Glutamates on neighbouring helices, an exposed leucine and a loop bearing proline and asparagine pose a mixed chemical problem: a binder must accommodate negative charge, cover nonpolar surface and satisfy hydrogen bonds, all in one small area. This site belongs to a YdhG-like domain-containing protein from Lentilactobacillus, and the binder is a nanobody. All structures and outcomes here are computed, not measured.

Target sequence: MPSRPKVSTSDEYIKMAAPDIQPILQKLRTLIHQELPNAEEKILYNMPFFIFNNKKIGIAAYKAHVSLQISDDLSSEVVKLARKLGFETGQKRLNIDLDQQVPEELVLKILQMIEA

Starting nanobody: QVQLQESGGGLVQPGGSLRLSCAASGFTDKYPVMSWVRQAPGEGREWVSYITGILGKTYYADSVKGRFTIARDNVKNTLYLLMDSLKSDDTAVYYCARWIPSGTVMSLSSANHVWGQGTQVTVSS

Computed backbone of the complex, before any changes:
Amino acid sequence: MPSRPKVSTSDEYIKMAAPDIQPILQKLRTLIHQELPNAEEKILYNMPFFIFNNKKIGIAAYKAHVSLQISDDLSSEVVKLARKLGFETGQKRLNIDLDQQVPEELVLKILQMIEA
Amino acid sequence: QVQLQESGGGLVQPGGSLRLSCAASGFTDKYPVMSWVRQAPGEGREWVSYITGILGKTYYADSVKGRFTIARDNVKNTLYLLMDSLKSDDTAVYYCARWIPSGTVMSLSSANHVWGQGTQVTVSS
């Protein structure tokens, strides 16, 4: 039985995502590129990752949301802001539901946290 | 139509200082990575410094670290390079560049940037 297609690039990953997910993925990718221009972008575990100073940032599409995944725990400041803005978090991830706009301020704080 | 125009170059003695400016016109995006890149006669292009998106993190080549300072004025859409303790090895044409994200790591490839015309810096005793 065919399974989820393998991808070689982030462009391929985004192209295969549902049309309403694609702009969320692309916005996250753009923010990460502009704030971490030296991060190496590559496919790990069949999804896009950005590698920077021994840290990893991943973006992943699921049926009802997109996750921004990182290699460090989210700080209490980030979790508090996410709750205030109505975004779900896990220990090392931020979820963006399909009916939400990408929370630019929150994403930037996560990127700043990782670089610290 | 985005254009970048450098100014502030000139002739200076070793140990001297210069401030380069890069005026951007037609600037429409909020989060450009902006760079200074230099090219000495007969040499390839060399990164000097860059400043990231909204967060404004700065990076410097080892050869200029501690002597050069990059700064950005987002209200005036102007990028600066303050150069102190100049050496003869700093002689080059200095280019302002705006990176165009394309899904790859930022590189010196000319296709991934909007470039200015350059300004000559000459450090000579």
């Amino acid at each position: 039985m065919p399974s989820r297609p393998k991808v070689s690039t982030s462009d391929e990953y985004i192209k295969m995502a549902a049309p309403d997910i694609q702009p969320i993925l692309q916005k996250l990718r753009t923010l990460i590129h502009q704030e971490l221009p030296n991060a190496e972008e590559k496919i790990l575990y069949n999804m896009p990752f950005f590698i920077f100073n021994n840290k990893k940032i991943g973006i992943a599409a699921y049926k009802a949301h997109v996750s921004l995944q990182i290699s460090d725990d989210l700080s209490s400041e980030v979790v508090k802001l996410a709750r205030k803005l109505g975004f779900e978090t896990g220990q090392k991830r931020l979820n963006i539901d399909l009916d939400q706009q990408v929370p630019e301020e929150l994403v930037l704080k996560i990127l700043q946290m990782i670089e610290a | 139509q985005v254009q970048l125009q450098e100014s502030g170059g000139g002739l200076v003695q070793p140990g001297g200082s210069l401030r380069l400016s890069c005026a951007a016109s037609g600037f429409t995006d909020k989060y450009p990575v902006m760079s200074w890149v230099r090219q000495a006669p007969g040499e390839g292009r060399e990164w000097v410094s860059y400043i990231t998106g909204i967060l404004g993190k700065t990076y410097y080549a080892d050869s200029v670290k501690g002597r050069f300072t990059i700064a950005r004025d987002n209200v005036k859409n102007t990028l600066y390079l303050l150069m102190d303790s100049l050496k003869s090895d700093d002689t080059a044409v200095y280019y302002c560049a705006r990176w165009i994200p394309s899904g790859t790591v930022m590189s010196l490839s000319s296709a991934n940037h909007v470039w200015g015309q350059g300004t000559q810096v000459t450090v000579s005793s």

Numbering runs sequentially along each chain, not by an antibody scheme. Every change is made to the best binder so far, called the template.

Q: In trial 1, binder G53 shares a backbone hydrogen bond with target Q34, and V105 rests against target N38. Would you expect G53R/V105E to help this binder engage the target?

A: No, it is predicted to hinder engagement, so the template stays. No reliable bound structure emerges, and neither change can be blamed alone.

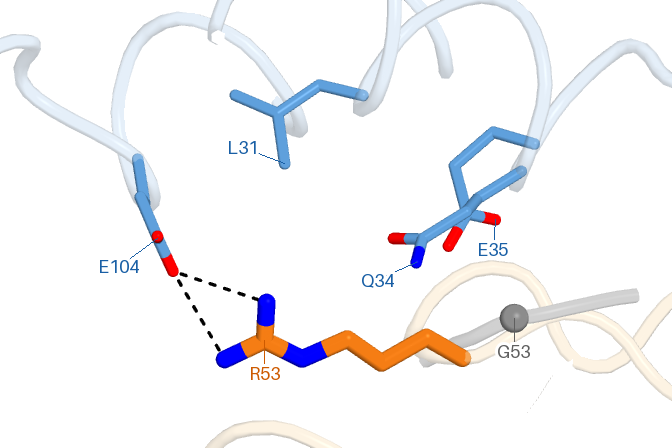
G53R is shown near target L31, Q34, E35 and E104, with the old side chain gray, the new one orange and target residues blue. These views use one predicted model apiece and draw its polar contacts as dashes; the description keeps to bonds found in a majority of the models.

Q: Binder L55, in CDR2, lies against target E35 and Q112, and its backbone hydrogen-bonds to E35. In trial 2, will L55V let the binder engage more strongly?

A: No, less strongly in the prediction, and the change is dropped. The binder's placement is uncertain, but valine may be too short to reproduce leucine's packing.

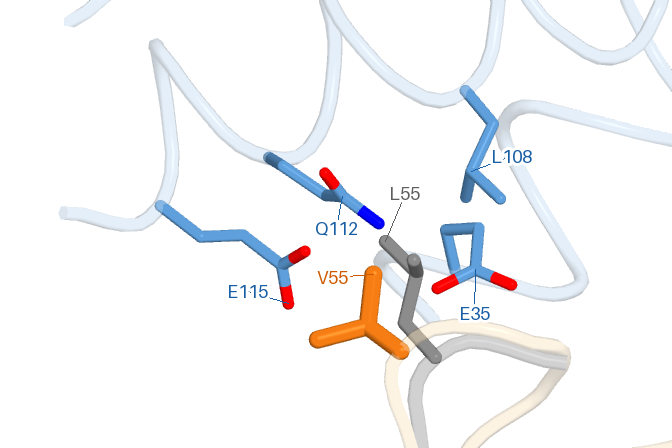
L55V is shown with target E35, L108, Q112 and E115.

Q: Trial 3 alters the same leucine and binder Y31, whose backbone hydrogen-bonds to target Q34. Does Y31P/L55G retain less predicted affinity than the template?

A: Yes, it is computed to retain less and is set aside, with no dependable pose. Proline restricts the backbone and glycine removes a packing side chain, so either could contribute.

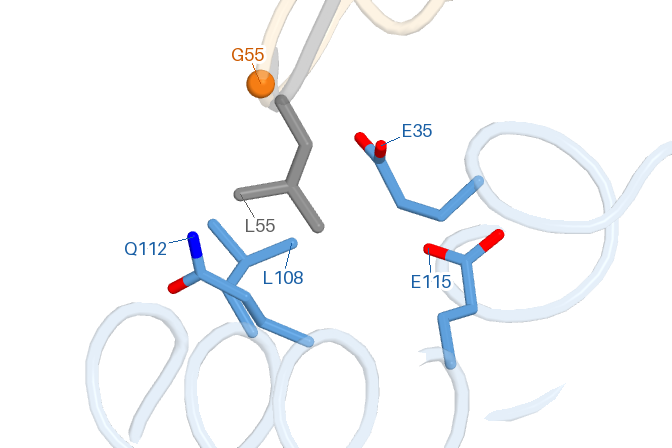
L55G is laid onto the earlier pose beside target E35, L108, Q112 and E115.

Q: Binder K30, in CDR1, has no lasting target contact. How would you rate K30P, trial 4?

A: Neutral, most likely, and the template stays. The modelled proline makes no lasting contact either, which probably explains the indifference.

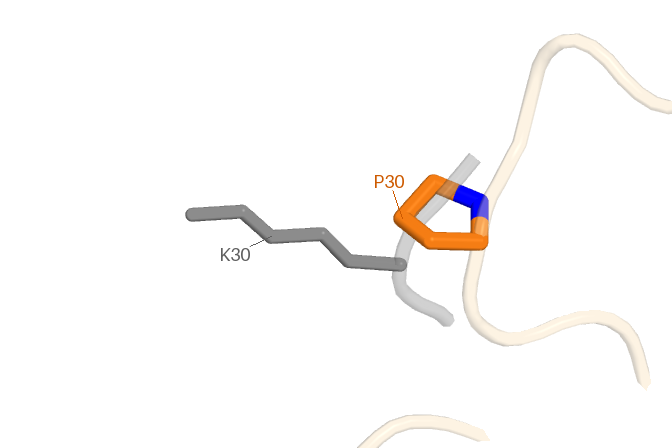
K30P is shown with no target residue close enough to draw.

Q: Binder G53 and I54 make backbone hydrogen bonds to target Q34 and E35, respectively. I54 also touches target L108, while binder S107 has no steady partner. Should you prioritize G53R/I54R/S107D, trial 5?

A: Yes; predicted binding rises, and this becomes the template. Both backbone bonds persist, R53 leans on target Q34, and R54 lies along target E35 and L108 while forming a salt bridge with E104. D107 still lacks a partner. Arginine's hydrocarbon stem and positive tip plausibly suit a leucine flanked by acids, though the three changes share the credit.

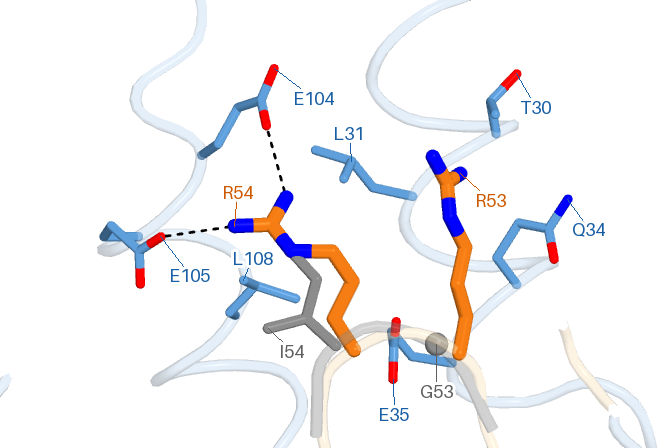
I54R and G53R are shown with target Q34, E35, E104 and L108.

Q: Binder K57 touches target E115, W99 covers target H33 and P37, and P101 grazes target H33 and Q34. In trial 6, would you expect K57R/W99R/P101Y to help engagement?

A: No, it is expected to hinder it, and the template stays. R57 gains a salt bridge with target E115, but Y101 finds no steady contact, and R99 hydrogen-bonds to the target H33 backbone while leaving P37. Losing tryptophan's broad ring may outweigh the new polar bonds.

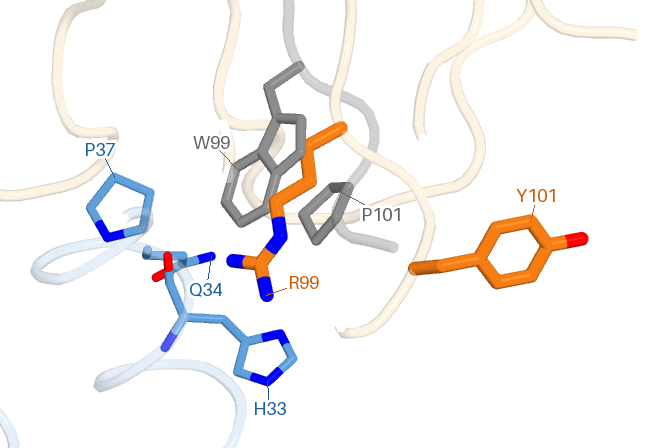
W99R and P101Y are shown with target H33, Q34 and P37.

Q: Trial 7 pairs that tryptophan with binder V105, which now touches target P37 and N38 and shares a backbone hydrogen bond with P37. Will W99L/V105F let the binder engage more strongly?

A: No, far less strongly by prediction, and both are discarded. Without a trustworthy pose, one can only suspect that leucine covers too little or phenylalanine crowds the target loop.

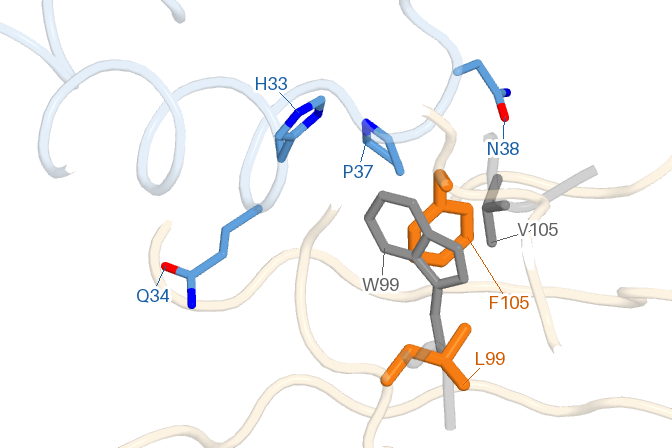
V105F and W99L are shown with target H33, Q34, P37 and N38.

Q: Binder R53 touches and hydrogen-bonds to target Q34, while V105 sits on that same target loop. In trial 8, does R53G/V105T retain less predicted affinity than the template?

A: No, it is computed to retain about the same, and the template stays. G53 keeps the backbone bond, suggesting that the arginine side chain is dispensable. T105 still touches target N38, while binder M106 takes over the bond to target P37 and W99 loses its packing.

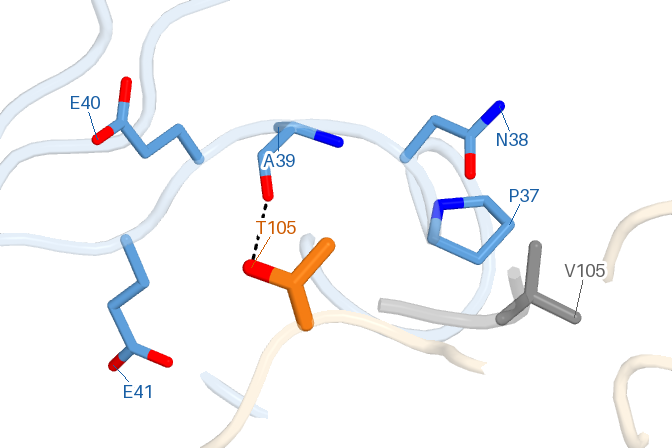
V105T is shown near target P37, N38 and E40, with the old binder laid onto the new pose.

Q: Binder Y50 meets target P37 and N38, and L55 now nestles among target E35, L108, L111 and Q112. How would you rate Y50H/L55R, trial 9?

A: Very harmful, the prediction says, so it is dropped. No convincing pose forms. A charge may fit poorly among the target leucines, or the smaller ring may cover the proline less well.

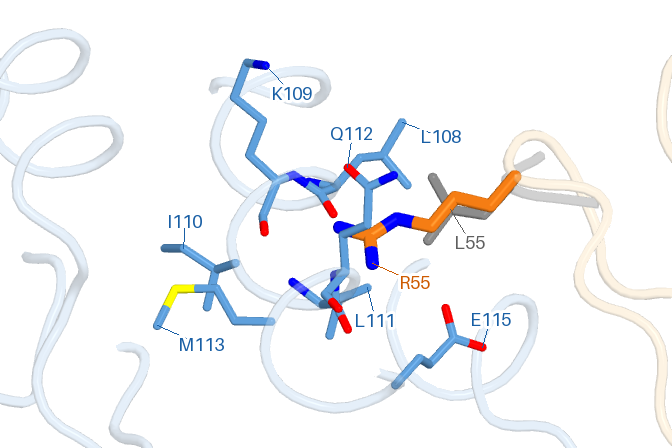
L55R is laid onto the earlier pose near target L108, L111, Q112 and E115.

Q: Binder R54 touches target E35 and L108 and pairs with E104. Should you prioritize the reversal R54I, trial 10?

A: No; predicted binding falls sharply, and R54 stays. The pose is unresolved, but the salt bridge may matter in this template. As in trial 1, binder I54 also sits beside R53, possibly an unfavorable pairing.

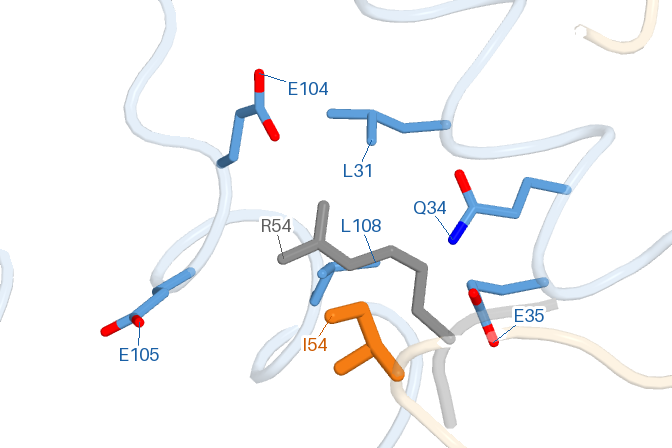
R54I is shown with target Q34, E35, E104 and L108.

Q: Binder K57 lies against target E115. Would you expect K57R alone, trial 11, to help engagement?

A: Yes, it is predicted to help, and it joins the template. R57 touches target E35 and hydrogen-bonds to the backbones of E35, L111 and I114, while binder R53 lets go of target Q34. Arginine's branched tip can reach more acceptors than lysine's, a likely advantage that the accompanying changes apparently masked in trial 6.

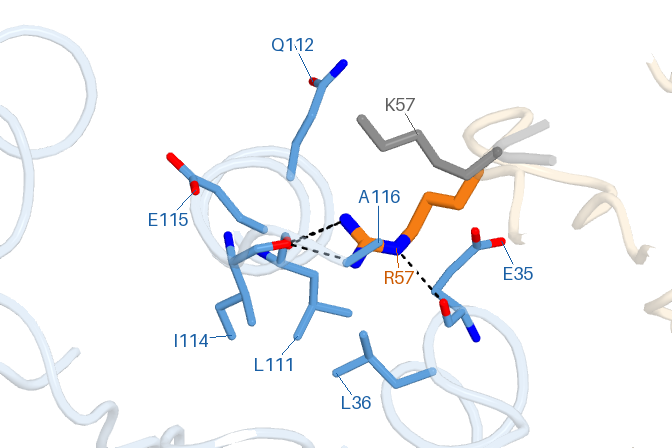
K57R is shown with target E35, L111, I114 and E115.

Q: Binder M106, in CDR3, rests on target N38. In trial 12, will M106L let the binder engage more strongly?

A: No, less strongly as modelled, so methionine stays. L106 also touches target N38, leaving no local explanation. Farther off, binder R57 trades its contacts with target E35 for a salt bridge with E115.

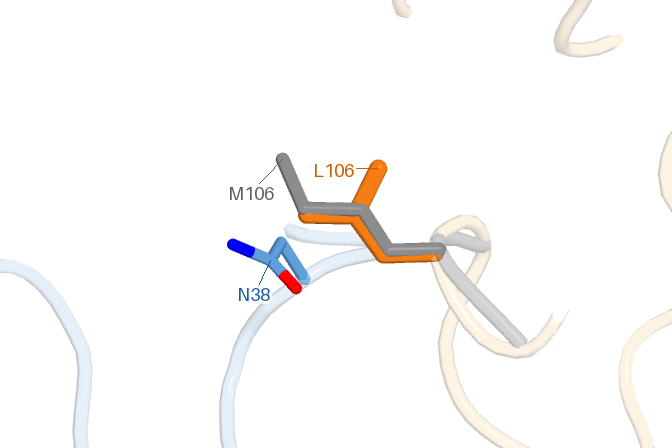
M106L is shown with target N38.

Q: Binder K30 still lacks a partner, and R53 now only brushes target E35. In trial 13, does K30L/R53G retain less predicted affinity than the template?

A: No, it is computed to hold more and becomes the template. G53 restores the backbone bond to target Q34, while binder R57 shifts from target E35 to E115, which binder Y59 also hydrogen-bonds. Glycine may let CDR2 settle better, although L30 could contribute without any steady contact.

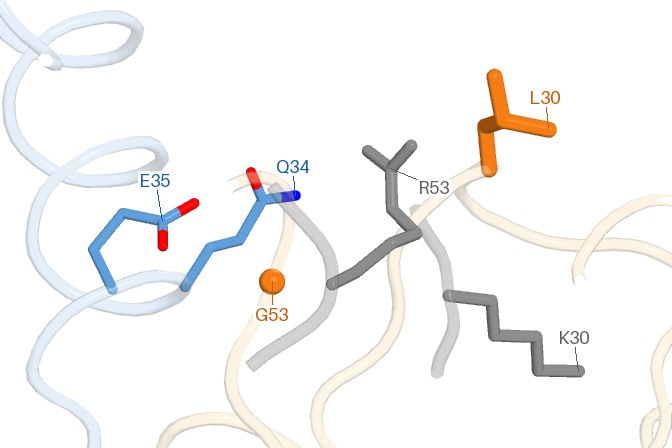
R53G and K30L are shown with target Q34 and E35.

Q: Binder Y50 covers target P37, T104 touches target N38, and M106 only skims that asparagine. How would you rate Y50N/T104I/M106V, trial 14?

A: Very harmful, according to the prediction, and the template stays. The binder cannot be placed reliably. As in trial 9, losing tyrosine's ring beside the proline is a possible cause, but neither trial isolates it.

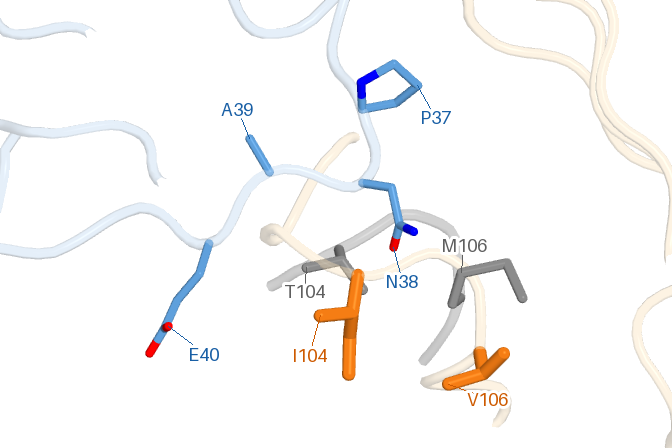
T104I and M106V are laid onto the earlier pose near target P37, N38, A39 and E40.

Q: Binder R54 pairs with target E104, P101 touches target H33, and V105 holds target P37 and N38. Should you prioritize R54Y/P101V/V105T, trial 15?

A: No; predicted binding falls steeply, no clear pose remains, and the changes are dropped. Threonine is tolerated in trial 8, so suspicion leans toward the bulky tyrosine or the loss of proline's rigidity.

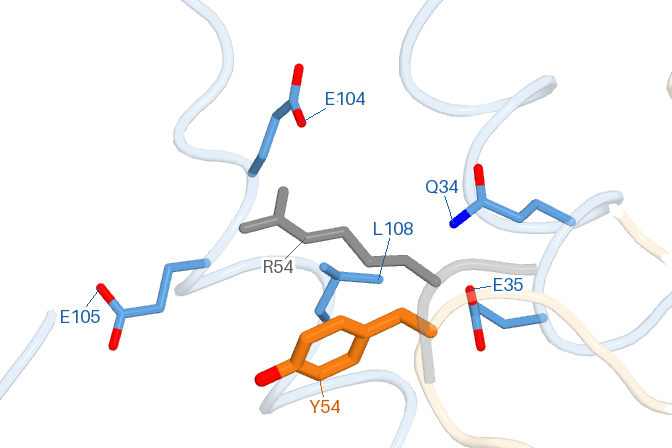
R54Y is shown with target Q34, E35, E104 and L108.

Q: Binder R54 and R57 form salt bridges with target E104 and E115, respectively, and M106 skims target N38. In trial 16, would you expect R54I/R57K/M106L to help engagement?

A: No, predicted engagement seems unaffected, and the template stays. I54 keeps the backbone bond to target E35 and the contact with L108, K57 pairs with target E115, and L106 touches target N38. The bridge to E104 therefore seems optional here, perhaps because binder position 53 is now glycine.

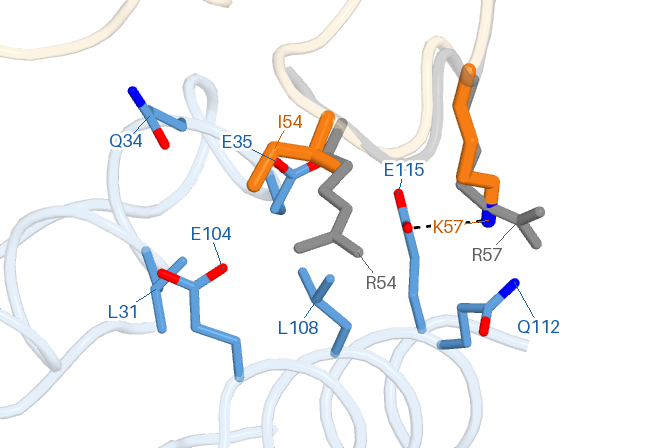
R54I and R57K are shown with target E35, E104, L108 and E115.

The best design comes from trial 13 and carries K30L/I54R/K57R/S107D. It is predicted to bind far better than the start, with moderate confidence in its modelled interface.

Final sequence: QVQLQESGGGLVQPGGSLRLSCAASGFTDLYPVMSWVRQAPGEGREWVSYITGRLGRTYYADSVKGRFTIARDNVKNTLYLLMDSLKSDDTAVYYCARWIPSGTVMDLSSANHVWGQGTQVTVSS

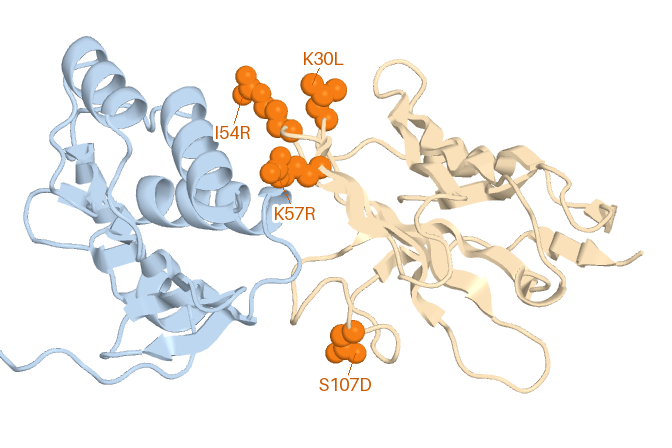
The final complex shows the target in pale blue and the binder in pale orange, with side chains that differ from the start as orange spheres.

The predictions favor a binder whose CDR2 backbone, at positions 53 to 55, hydrogen-bonds to target Q34 and E35. Glycine suffices at 53, and leucine suits 55, against target L108 and Q112. Arginines at binder 54 and 57 complement target E104 and E115, helped by binder Y59, though isoleucine and lysine can serve in some combinations. Binder L30 and D107 accompany gains that their own contacts do not explain.

Around target H33, P37 and N38, the predictions favor keeping the binder's aromatic Y50 and W99, with compact P101, T104 and V105, although the evidence comes from combined changes. They discourage shortening or charging binder L55, replacing those aromatic rings, and placing R53 beside I54.